# Tuning an antibody Fv against an acylphosphatase

The target was an acylphosphatase from Methylocystaceae, a member of a family of small enzymes that hydrolyse acyl phosphates.

Target sequence: MRRKALRIIVSGRVQGVGFRAFLAHAAARLELSGFARNRGQDEVETLVAGEATALEDFARLARHGPPGARVESYREEEASAAEAGEAGFVVAPSV

Starting Fv: VH: QVQLVQSGAEVKKPGSSVKVSCKASGGSLSKIFISWVRQAPGQGLEWMGGILPSVGWTNYAQKFQGRVTITADESTSTAYMELSSLRSEDTAVYYCAREQRSSSGLDFWGQGTLVTVSS VL: DIQMTQSPSSLSASVGDRVTITCRASQSINTYLNWYQQKPGKAPKLLIYAANKLQSGVPSRFSGSGSGTDFTLTISSLQPEDFATYYCQQGYGGPYTFGQGTKVEIK

Modelled complex:
Amino acid sequence: MRRKALRIIVSGRVQGVGFRAFLAHAAARLELSGFARNRGQDEVETLVAGEATALEDFARLARHGPPGARVESYREEEASAAEAGEAGFVVAPSV
Amino acid sequence: QVQLVQSGAEVKKPGSSVKVSCKASGGSLSKIFISWVRQAPGQGLEWMGGILPSVGWTNYAQKFQGRVTITADESTSTAYMELSSLRSEDTAVYYCAREQRSSSGLDFWGQGTLVTVSS
Amino acid sequence: DIQMTQSPSSLSASVGDRVTITCRASQSINTYLNWYQQKPGKAPKLLIYAANKLQSGVPSRFSGSGSGTDFTLTISSLQPEDFATYYCQQGYGGPYTFGQGTKVEIK
């Protein structure tokens, strides 16, 4: 079965609160590959690929965010596993 | 089918701590997201926090931040909730419950543990 | 925190009645809304998840609807075993929060 992938965008008080590090930690523990990055002034984008139930756990963690975060908007969409890049999970440059 | 079995009722004095256990049977705890919810007599439900052991992630409601510690022992398939600096208003039934992956619905609940705080 | 407000706080109804309970969130929670039934001395029981999906083993007379901020639980024909307290709960983000409950009593 092919790996699944999700693109998730959260907005609100999500930058400067350790959100990307939080996602990287979760992805490592859930064996997901991909990236997280800031977008603009108020969004975090993450793209993750891996096993379907791990993706569901990751998405739930992203809706919660780390302490100090306030997720005001959450959206997800299917993505291709190729967009997640190589194995591992990285914090990517801001866009 | 996972079942959650909690430790028995406790009577505590103000200022002390209580640690309630929640043992999962019929499955591994490592990939189960466990929430803790309490209910004071005649009152509604109040979420205290939760744990996903496989990630090491815990989250606490702000009301309990600093007084509650939620942990898990994967080798015994047991989650724990410890509440410190007990007061009479902490008298409640304490539940553990499993969250569904897809919805965060709490689909299996422990039987509840009555904690009574009185001098 | 996301506030969840249920209406009414209590209601009296007869067996066979159609019962409607509403739940309003202080901000959009998309469809991350769950409904529970609780009888005295028992743990809550999940009825509806994801706003409108029926939990396994729950009778089809229970249904849920809504998205965003406004949600409804409907019991199409009330049965004797349905006299209980009902709670909504948002699972959108932490901390999770519950409505204050709606007690459904025998008229």
């Amino acid at each position: 079965m092919r790996r699944k992938a999700l693109r998730i965008i959260v907005s609100g008080r999500v930058q400067g609160v350790g959100f990307r590090a939080f996602l990287a930690h979760a992805a490592a523990r859930l064996e997901l590959s991909g990236f997280a990055r800031n977008r603009g002034q108020d969004e975090v984008e993450t793209l993750v690929a891996g096993e379907a139930t791990a993706l569901e756990d990751f998405a739930r963690l992203a809706r919660h965010g780390p302490p100090g975060a306030r997720v005001e908007s959450y959206r997800e969409e299917e993505a291709s596993a190729a967009e997640a890049g190589e194995a591992g999970f990285v914090v990517a440059p801001s866009v | 089918q996972v079942q959650l079995v909690q430790s028995g009722a406790e009577v505590k004095k103000p200022g002390s701590s209580v640690k309630v256990s929640c043992k999962a049977s019929g499955g591994s705890l490592s990939k189960i997201f466990i929430s803790w919810v309490r209910q004071a007599p005649g009152q509604g439900l109040e979420w205290m926090g939760g744990i996903l052991p496989s990630v090491g992630w815990t989250n606490y409601a702000q009301k309990f931040q600093g007084r509650v510690t939620i942990t898990a022992d994967e080798s015994t398939s047991t989650a724990y909730m410890e509440l410190s600096s007990l007061r009479s208003e902490d008298t409640a039934v304490y539940y553990c419950a499993r969250e569904q992956r897809s919805s965060s619905g709490l689909d299996f609940w422990g039987q509840g543990t009555l904690v009574t705080v009185s001098s | 925190d996301i506030q969840m407000t249920q209406s009414p706080s209590s209601l009296s109804a007869s067996v066979g009645d159609r019962v409607t309970i509403t739940c309003r969130a202080s901000q959009s929670i998309n469809t991350y809304l769950n409904w529970y039934q609780q009888k005295p001395g028992k743990a809550p029981k999940l009825l509806i998840y994801a706003a409108n999906k029926l939990q396994s083993g729950v009778p089809s007379r229970f249904s849920g609807s809504g998205s965003g901020t406004d949600f409804t639980l409907t019991i199409s024909s009330l049965q004797p075993e349905d006299f209980a307290t009902y709670y909504c709960q948002q699972g959108y983000g932490g901390p999770y929060t519950f409505g204050q409950g709606t007690k459904v009593e025998i008229k």

The site lay mainly on two helical stretches, Phe22 to Leu30 and Thr53 to His64, and continued through a loop to the strand bearing Glu72 and Tyr74. All structures and binding effects here were computed rather than measured, and could be mistaken.

Numbering is sequential along each chain. Binder residues are marked VH or VL, and unmarked residues belong to the target. Each step was compared with the parent, the best design up to that point.

## 1. VH Ser104Arg

After VH Ser104Arg, the predicted affinity was lower. This CDR-H3 serine had only grazed Arg60 and Arg63, and the variant could not be placed reliably on the target. A much larger side chain may have been hard to accommodate there, particularly one bringing positive charge beside two arginines.

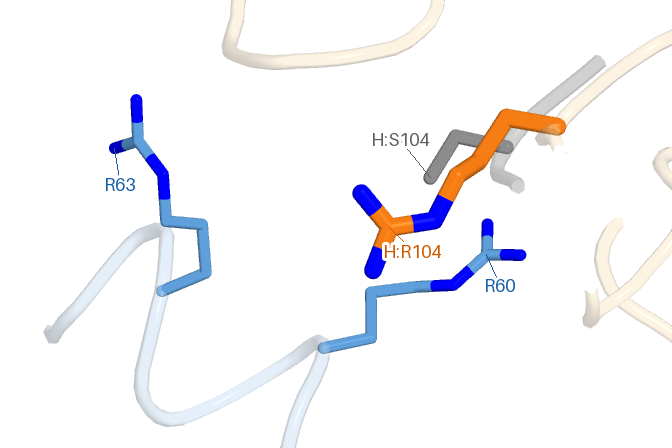
VH Ser104Arg with Arg60 and Arg63, showing the old side chain in gray, the new in orange and target residues in blue. In every panel, a dashed line is a polar contact in that particular model; the discussion ignores those that don't recur across predictions.

## 2. VH Glu99Tyr/VL Gly94Phe

VH Glu99Tyr/VL Gly94Phe was predicted to make the binder far less potent. VH Glu99 in CDR-H3 had formed a salt bridge with Arg60, while the backbone of VL Gly94 in CDR-L3 hydrogen-bonded to His64. No convincing pose emerged. Either losing the charge pair or putting a ring in place of glycine could have been responsible.

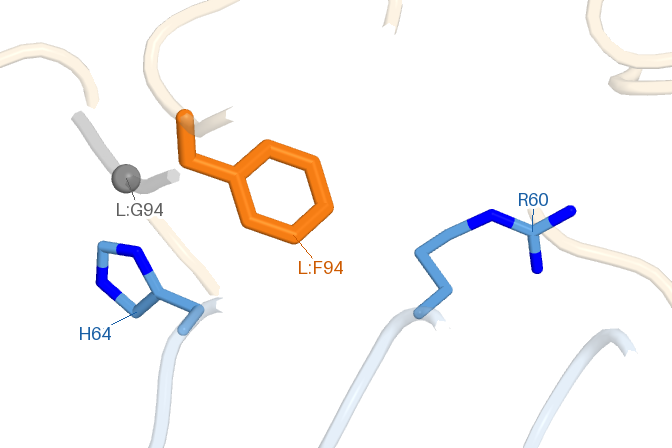
VL Gly94Phe with Arg60 and His64.

## 3. VH Ser102Glu

For VH Ser102Glu, the computed verdict was roughly neutral. The CDR-H3 serine had just brushed Glu56, and the glutamate made no lasting contact, suggesting a position at the margin of the interface. The parent was kept.

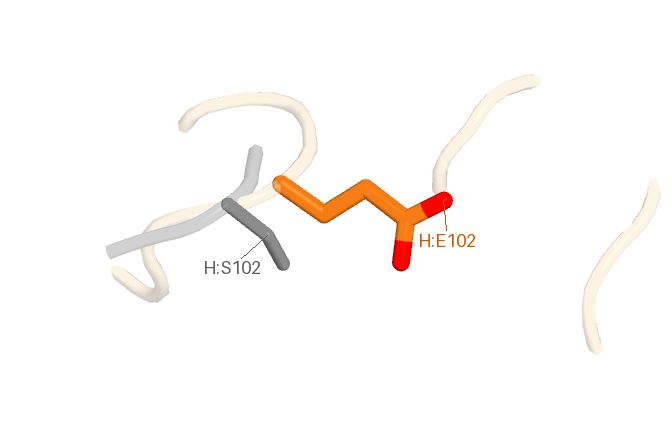
VH Ser102Glu, with no target residue near enough to be drawn.

## 4. VH Val55Trp/VH Glu99Trp/VL Tyr96Asn

The variant VH Val55Trp/VH Glu99Trp/VL Tyr96Asn was predicted to be strongly affinity-lowering. VH Val55 in CDR-H2 had packed against Ala26, Arg29, Leu30 and Leu61, with a backbone hydrogen bond to His25. VL Tyr96 in CDR-L3 had both packed against and hydrogen-bonded to His64. With these residues and the acid facing Arg60 all replaced, the pose became uncertain, and the cost could not be apportioned.

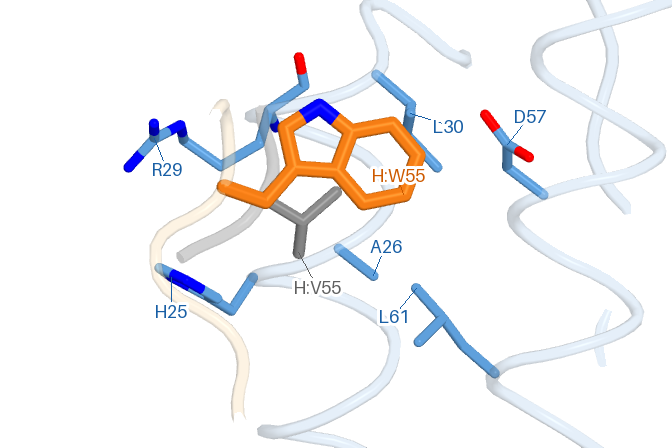
VH Val55Trp, laid onto the earlier design's pose, with His25, Ala26, Arg29, Leu30, Asp57 and Leu61.

## 5. VH Val55Trp/VL Gly93Ser/VL Tyr96His

The modelled complex with VH Val55Trp/VL Gly93Ser/VL Tyr96His was tighter, and this became the parent. The tryptophan spread across Phe22, His25, Ala26, Arg29 and Leu61. In CDR-L3, where VL Gly93 had made little contact, serine packed against Val71 and hydrogen-bonded to its backbone. VL His96 kept both kinds of contact with His64.

Nearby, VH Glu99 exchanged its salt bridge for a backbone hydrogen bond to Arg60 and a hydrogen bond to His64, and VH Phe33 also reached His64. No single substitution could take the credit, but the tryptophan alone was unlikely to explain the previous step's loss.

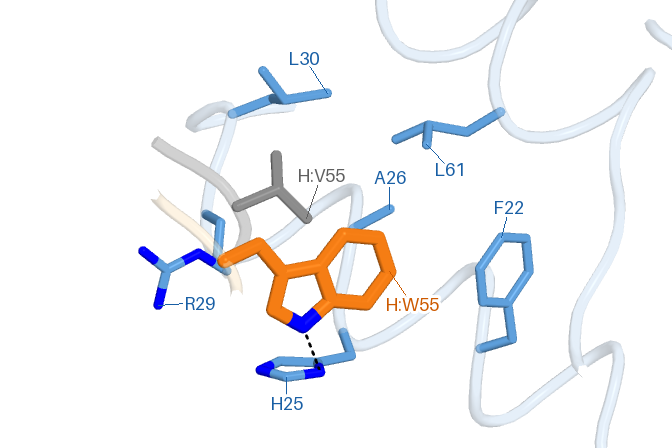
VH Val55Trp with Phe22, His25, Ala26, Arg29, Leu30 and Leu61.

## 6. VH Arg101Asn/VL Tyr92Asp/VL His96Tyr

VH Arg101Asn/VL Tyr92Asp/VL His96Tyr probably impaired binding severely, according to the prediction. VH Arg101 in CDR-H3 had lain against Glu56 and Asp57, forming a salt bridge with the latter. VL Tyr92 in CDR-L3 had packed against Ser73 and Tyr74 and hydrogen-bonded to the Tyr74 backbone. Shortening both while changing a partner of His64 disturbed separate parts of the site, and no dependable pose remained.

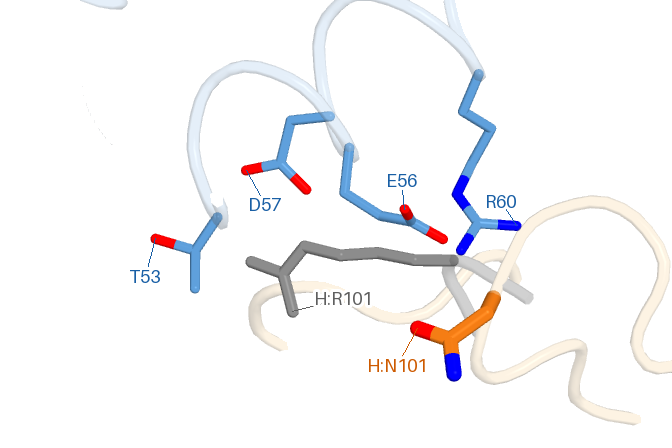
VH Arg101Asn with Thr53, Glu56, Asp57 and Arg60.

## 7. VL Tyr92Gln

After VL Tyr92Gln, the predicted affinity was about the same. Glutamine still packed against Tyr74, though the hydrogen bond and the Ser73 contact were gone. VL Tyr32 in CDR-L1 now reached Tyr74 too, perhaps compensating. An aromatic ring therefore seemed dispensable here, although the parent kept its tyrosine.

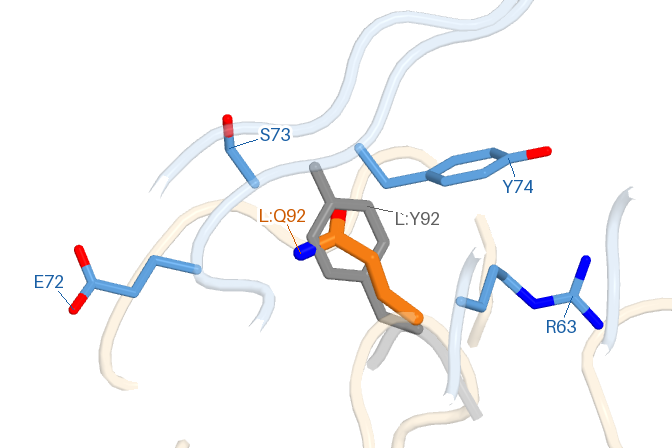
VL Tyr92Gln with Arg63, Glu72, Ser73 and Tyr74.

## 8. VH Arg101Phe/VL Ser93Ala/VL His96Gln

VH Arg101Phe/VL Ser93Ala/VL His96Gln was expected to leave the binder much less potent. The variant had no trustworthy pose. Phenylalanine could not form a salt bridge with Asp57, alanine lacked the hydroxyl for bonding to Val71, and glutamine offered His64 no ring. Any of these might have contributed.

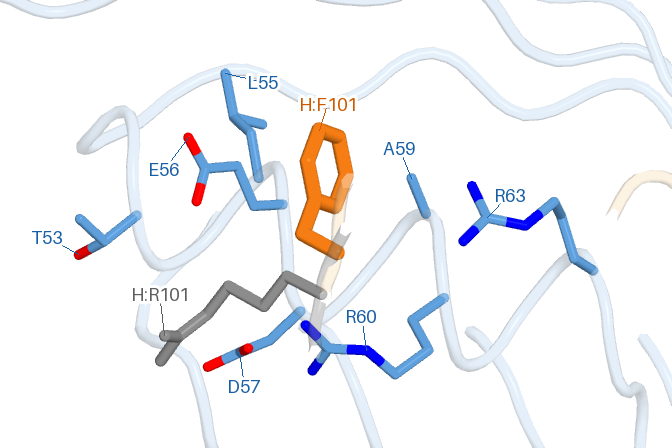
VH Arg101Phe with nearby residues including Thr53, Glu56, Asp57, Arg60 and Arg63.

## 9. VL Gly91Tyr/VL Tyr92Asp

For VL Gly91Tyr/VL Tyr92Asp, the computed verdict was a large loss. The backbone of VL Gly91 in CDR-L3 had hydrogen-bonded to Arg63, and the variant could not be positioned with confidence. Tyrosine may have crowded that close approach, or aspartate may have been too short and too charged to lie against Tyr74 as glutamine had.

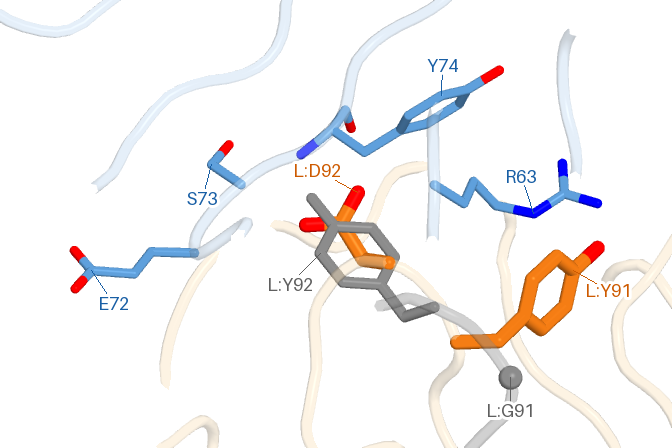
VL Gly91Tyr/VL Tyr92Asp with Arg63, Glu72, Ser73 and Tyr74.

## 10. VH Trp57Phe/VL Ser93Leu

The variant VH Trp57Phe/VL Ser93Leu was predicted to be affinity-enhancing, and both substitutions were carried forward. In CDR-H2, phenylalanine retained the tryptophan's packing against Phe22, Leu61 and His64. Leucine gave up the serine's hydrogen bond but packed against Arg63, Val71 and Glu72. The backbone of VH Gln100 also gained a hydrogen bond to Arg60, while VL Tyr92 lost touch with Ser73. Broader packing by the leucine was a plausible explanation, but neither substitution was tested alone.

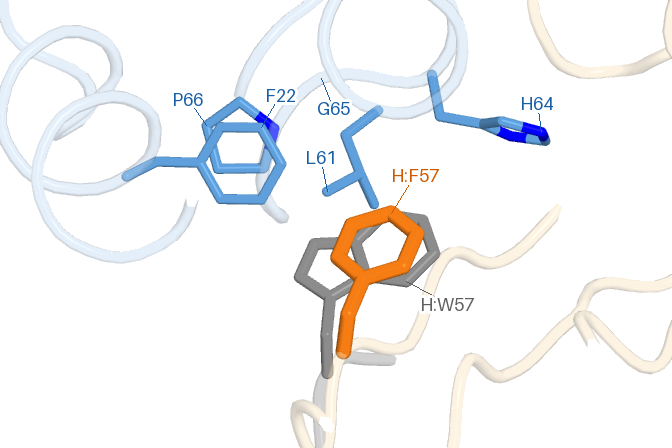
VH Trp57Phe with Phe22, Leu61, His64, Gly65 and Pro66.

## 11. VL His96Tyr

The modelled complex with VL His96Tyr, a return to the starting residue, was looser. Tyrosine packed against and hydrogen-bonded to His64 just as histidine had, so its own contacts did not explain the result. However, VH Trp47 and VH Asn59 lost their contacts with His64, and VL Gln27 lost its hydrogen bond to the Glu72 backbone. The smaller ring may have let these neighbours settle closer.

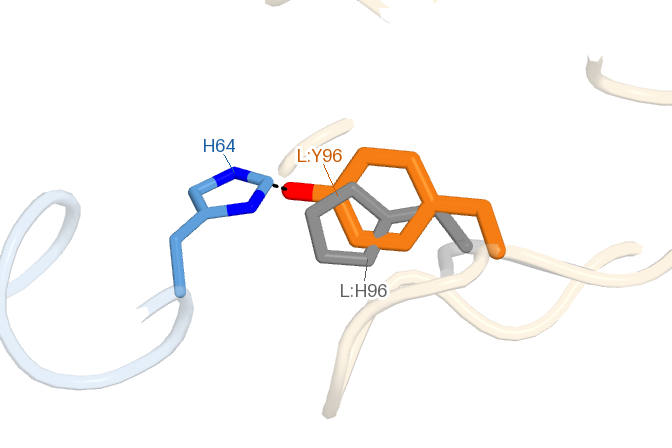
VL His96Tyr with His64.

## 12. VH Arg101Thr/VH Ser103Tyr/VL Leu93Asn

VH Arg101Thr/VH Ser103Tyr/VL Leu93Asn was predicted to impair binding greatly. Threonine still lay against Glu56 and Asp57, but without the salt bridge or the Thr53 contact. VH Tyr103 in CDR-H3 only skimmed Arg63, like the serine before it. Asparagine replaced the leucine's packing with a hydrogen bond to the Val71 backbone. New hydrogen bonds from VH Ser102 to Glu56 and Arg63 apparently could not offset the combined losses.

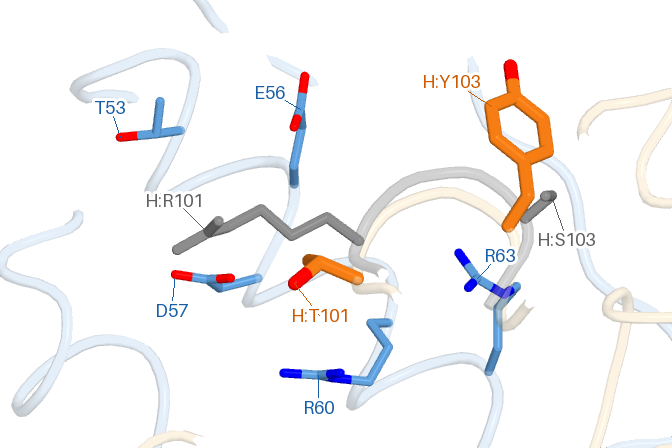
VH Arg101Thr/VH Ser103Tyr with Thr53, Glu56, Asp57, Arg60 and Arg63.

## 13. VH Phe33Glu/VL Tyr32Thr

After VH Phe33Glu/VL Tyr32Thr, the predicted affinity was far lower. VH Phe33 in CDR-H1 had packed against Arg60 and His64, and VL Tyr32 against Arg63. Without these rings, no reliable pose was found. Aromatic faces pack well along arginine side chains, and an acid near Arg60 apparently could not make up for removing both.

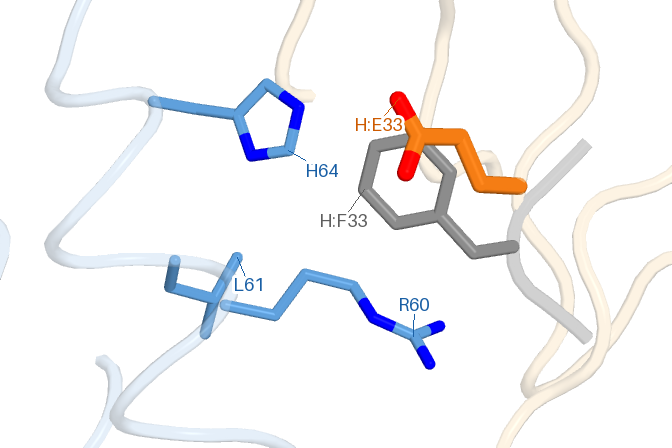
VH Phe33Glu with Arg60, Leu61 and His64.

## 14. VH Arg101Gln

VH Arg101Gln was expected to make the binder less potent. Glutamine kept the packing against Glu56 and Asp57, but reduced the salt bridge to a hydrogen bond and no longer reached Thr53. Neighbouring contacts with Arg60, Arg63 and His64 also fell away. This single substitution suggested that arginine's length and charge were worth having despite the like charge of Arg60 nearby.

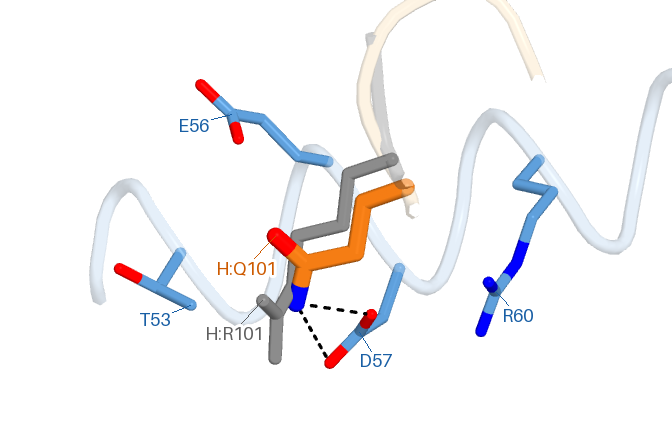
VH Arg101Gln with Thr53, Glu56, Asp57 and Arg60.

## 15. VH Phe33Arg

For VH Phe33Arg, the computed verdict was a heavy loss, and the pose was left undefined. Repulsion from Arg60 may have contributed, but the variant with glutamate here had also fared badly, albeit with a second substitution. The simplest inference covering both was that Arg60 and His64 were better served by an uncharged ring.

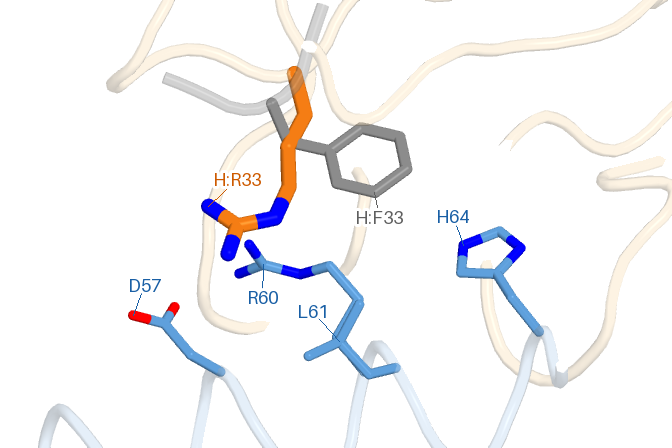
VH Phe33Arg with Asp57, Arg60, Leu61 and His64.

## 16. VH Ser104Tyr

The variant VH Ser104Tyr was predicted to be affinity-lowering. In this parent the serine hydrogen-bonded to Arg63. Tyrosine kept that bond and added packing against Arg60 and Arg63, and the VH Glu99 salt bridge returned. Yet VH Phe33 and VH Trp47 lost contact with His64, and VH Trp55 with His25. Taken with the arginine of step 1, this suggested that bulk here unsettled the wider interface.

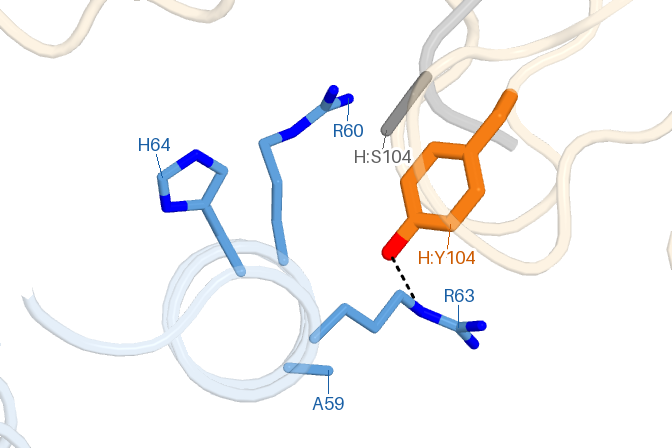
VH Ser104Tyr with Ala59, Arg60, Arg63 and His64.

## 17. VH Trp55Leu

The modelled complex with VH Trp55Leu was much tighter, and this became the parent. Tryptophan had been lying against His25, Ala26 and Arg29, whereas leucine packed against Arg29, Leu30 and Leu61. VH Gln62 in the framework also gained a hydrogen bond to Arg70. Leucine probably fitted the hydrophobic patch between the helices better than the broad indole. The starting valine had touched these residues too, so contacts alone did not account for the size of the gain.

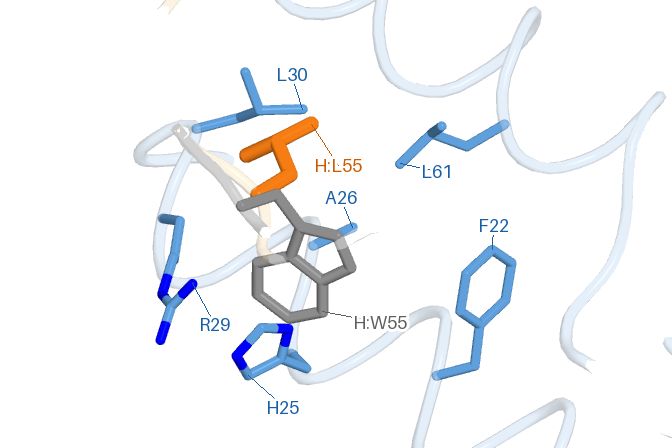
VH Trp55Leu with Phe22, His25, Ala26, Arg29, Leu30 and Leu61.

## 18. VH Leu52Thr/VH Thr58Val

VH Leu52Thr/VH Thr58Val probably impaired binding, judging by the prediction. Both CDR-H2 residues had made only glancing contacts, VH Leu52 with Arg60 and Leu61, and VH Thr58 with Pro67. The new threonine just grazed Leu61, and the valine made no persistent contact. Despite some new packing nearby, VH Leu55 lost Leu61, and VH Phe33 and VH Phe57 lost His64. One or both original residues may have helped position these neighbours.

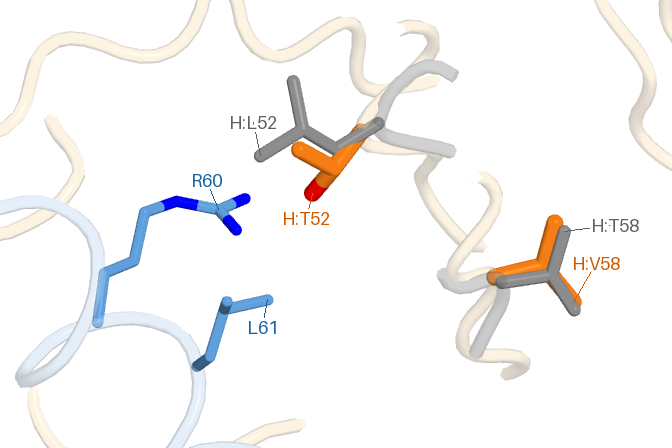
VH Leu52Thr/VH Thr58Val with Arg60 and Leu61.

## The final design

The best design was that of step 17, which differed from the start by VH Val55Leu/VH Trp57Phe/VL Gly93Leu/VL Tyr96His. It was predicted to bind far better than the starting Fv, and its interface was modelled with confidence.

Final Fv: VH: QVQLVQSGAEVKKPGSSVKVSCKASGGSLSKIFISWVRQAPGQGLEWMGGILPSLGFTNYAQKFQGRVTITADESTSTAYMELSSLRSEDTAVYYCAREQRSSSGLDFWGQGTLVTVSS VL: DIQMTQSPSSLSASVGDRVTITCRASQSINTYLNWYQQKPGKAPKLLIYAANKLQSGVPSRFSGSGSGTDFTLTISSLQPEDFATYYCQQGYLGPHTFGQGTKVEIK

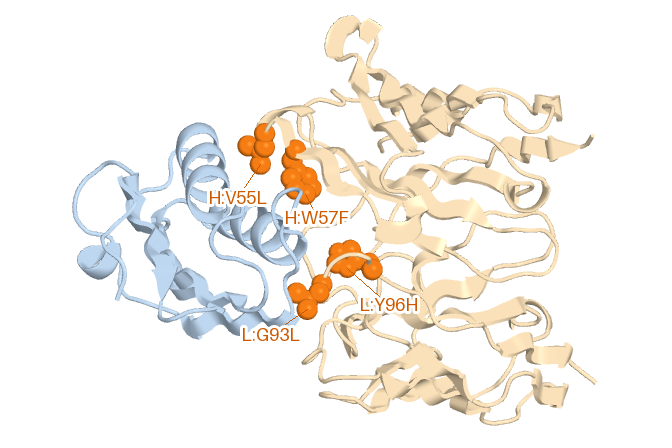
The whole final complex, with the target in pale blue, the binder in pale orange and side chains differing from the start as orange spheres.

## What this target wants from a binder

The predictions favored an interface built around Arg60, Arg63 and His64. The ring of VH Phe33 lay against Arg60 and His64, VH Glu99 hydrogen-bonded to both, and VL Tyr32 packed against Arg63. Beside His64, histidine was preferred to tyrosine at VL 96. Small residues at VH 104, VL 91 and VL 94 stayed close enough to hydrogen-bond to Arg63, though the two glycines were only tested in combinations.

Around that centre, the predictions favored leucine at VH 55 for the patch of Arg29, Leu30 and Leu61, and arginine at VH 101 for Asp57. The best design also had phenylalanine at VH 57 against Phe22, and leucine at VL 93 against Val71, two choices supported only as a pair. VH 102 tolerated glutamate, and VL 92 tolerated glutamine.

The predictions argued against charge at VH 33, bulk at VH 104 and giving up the Asp57 salt bridge, and, less directly, against large aromatics at VH 99. Extra contacts at one position were not enough when the packing around His64 loosened in exchange.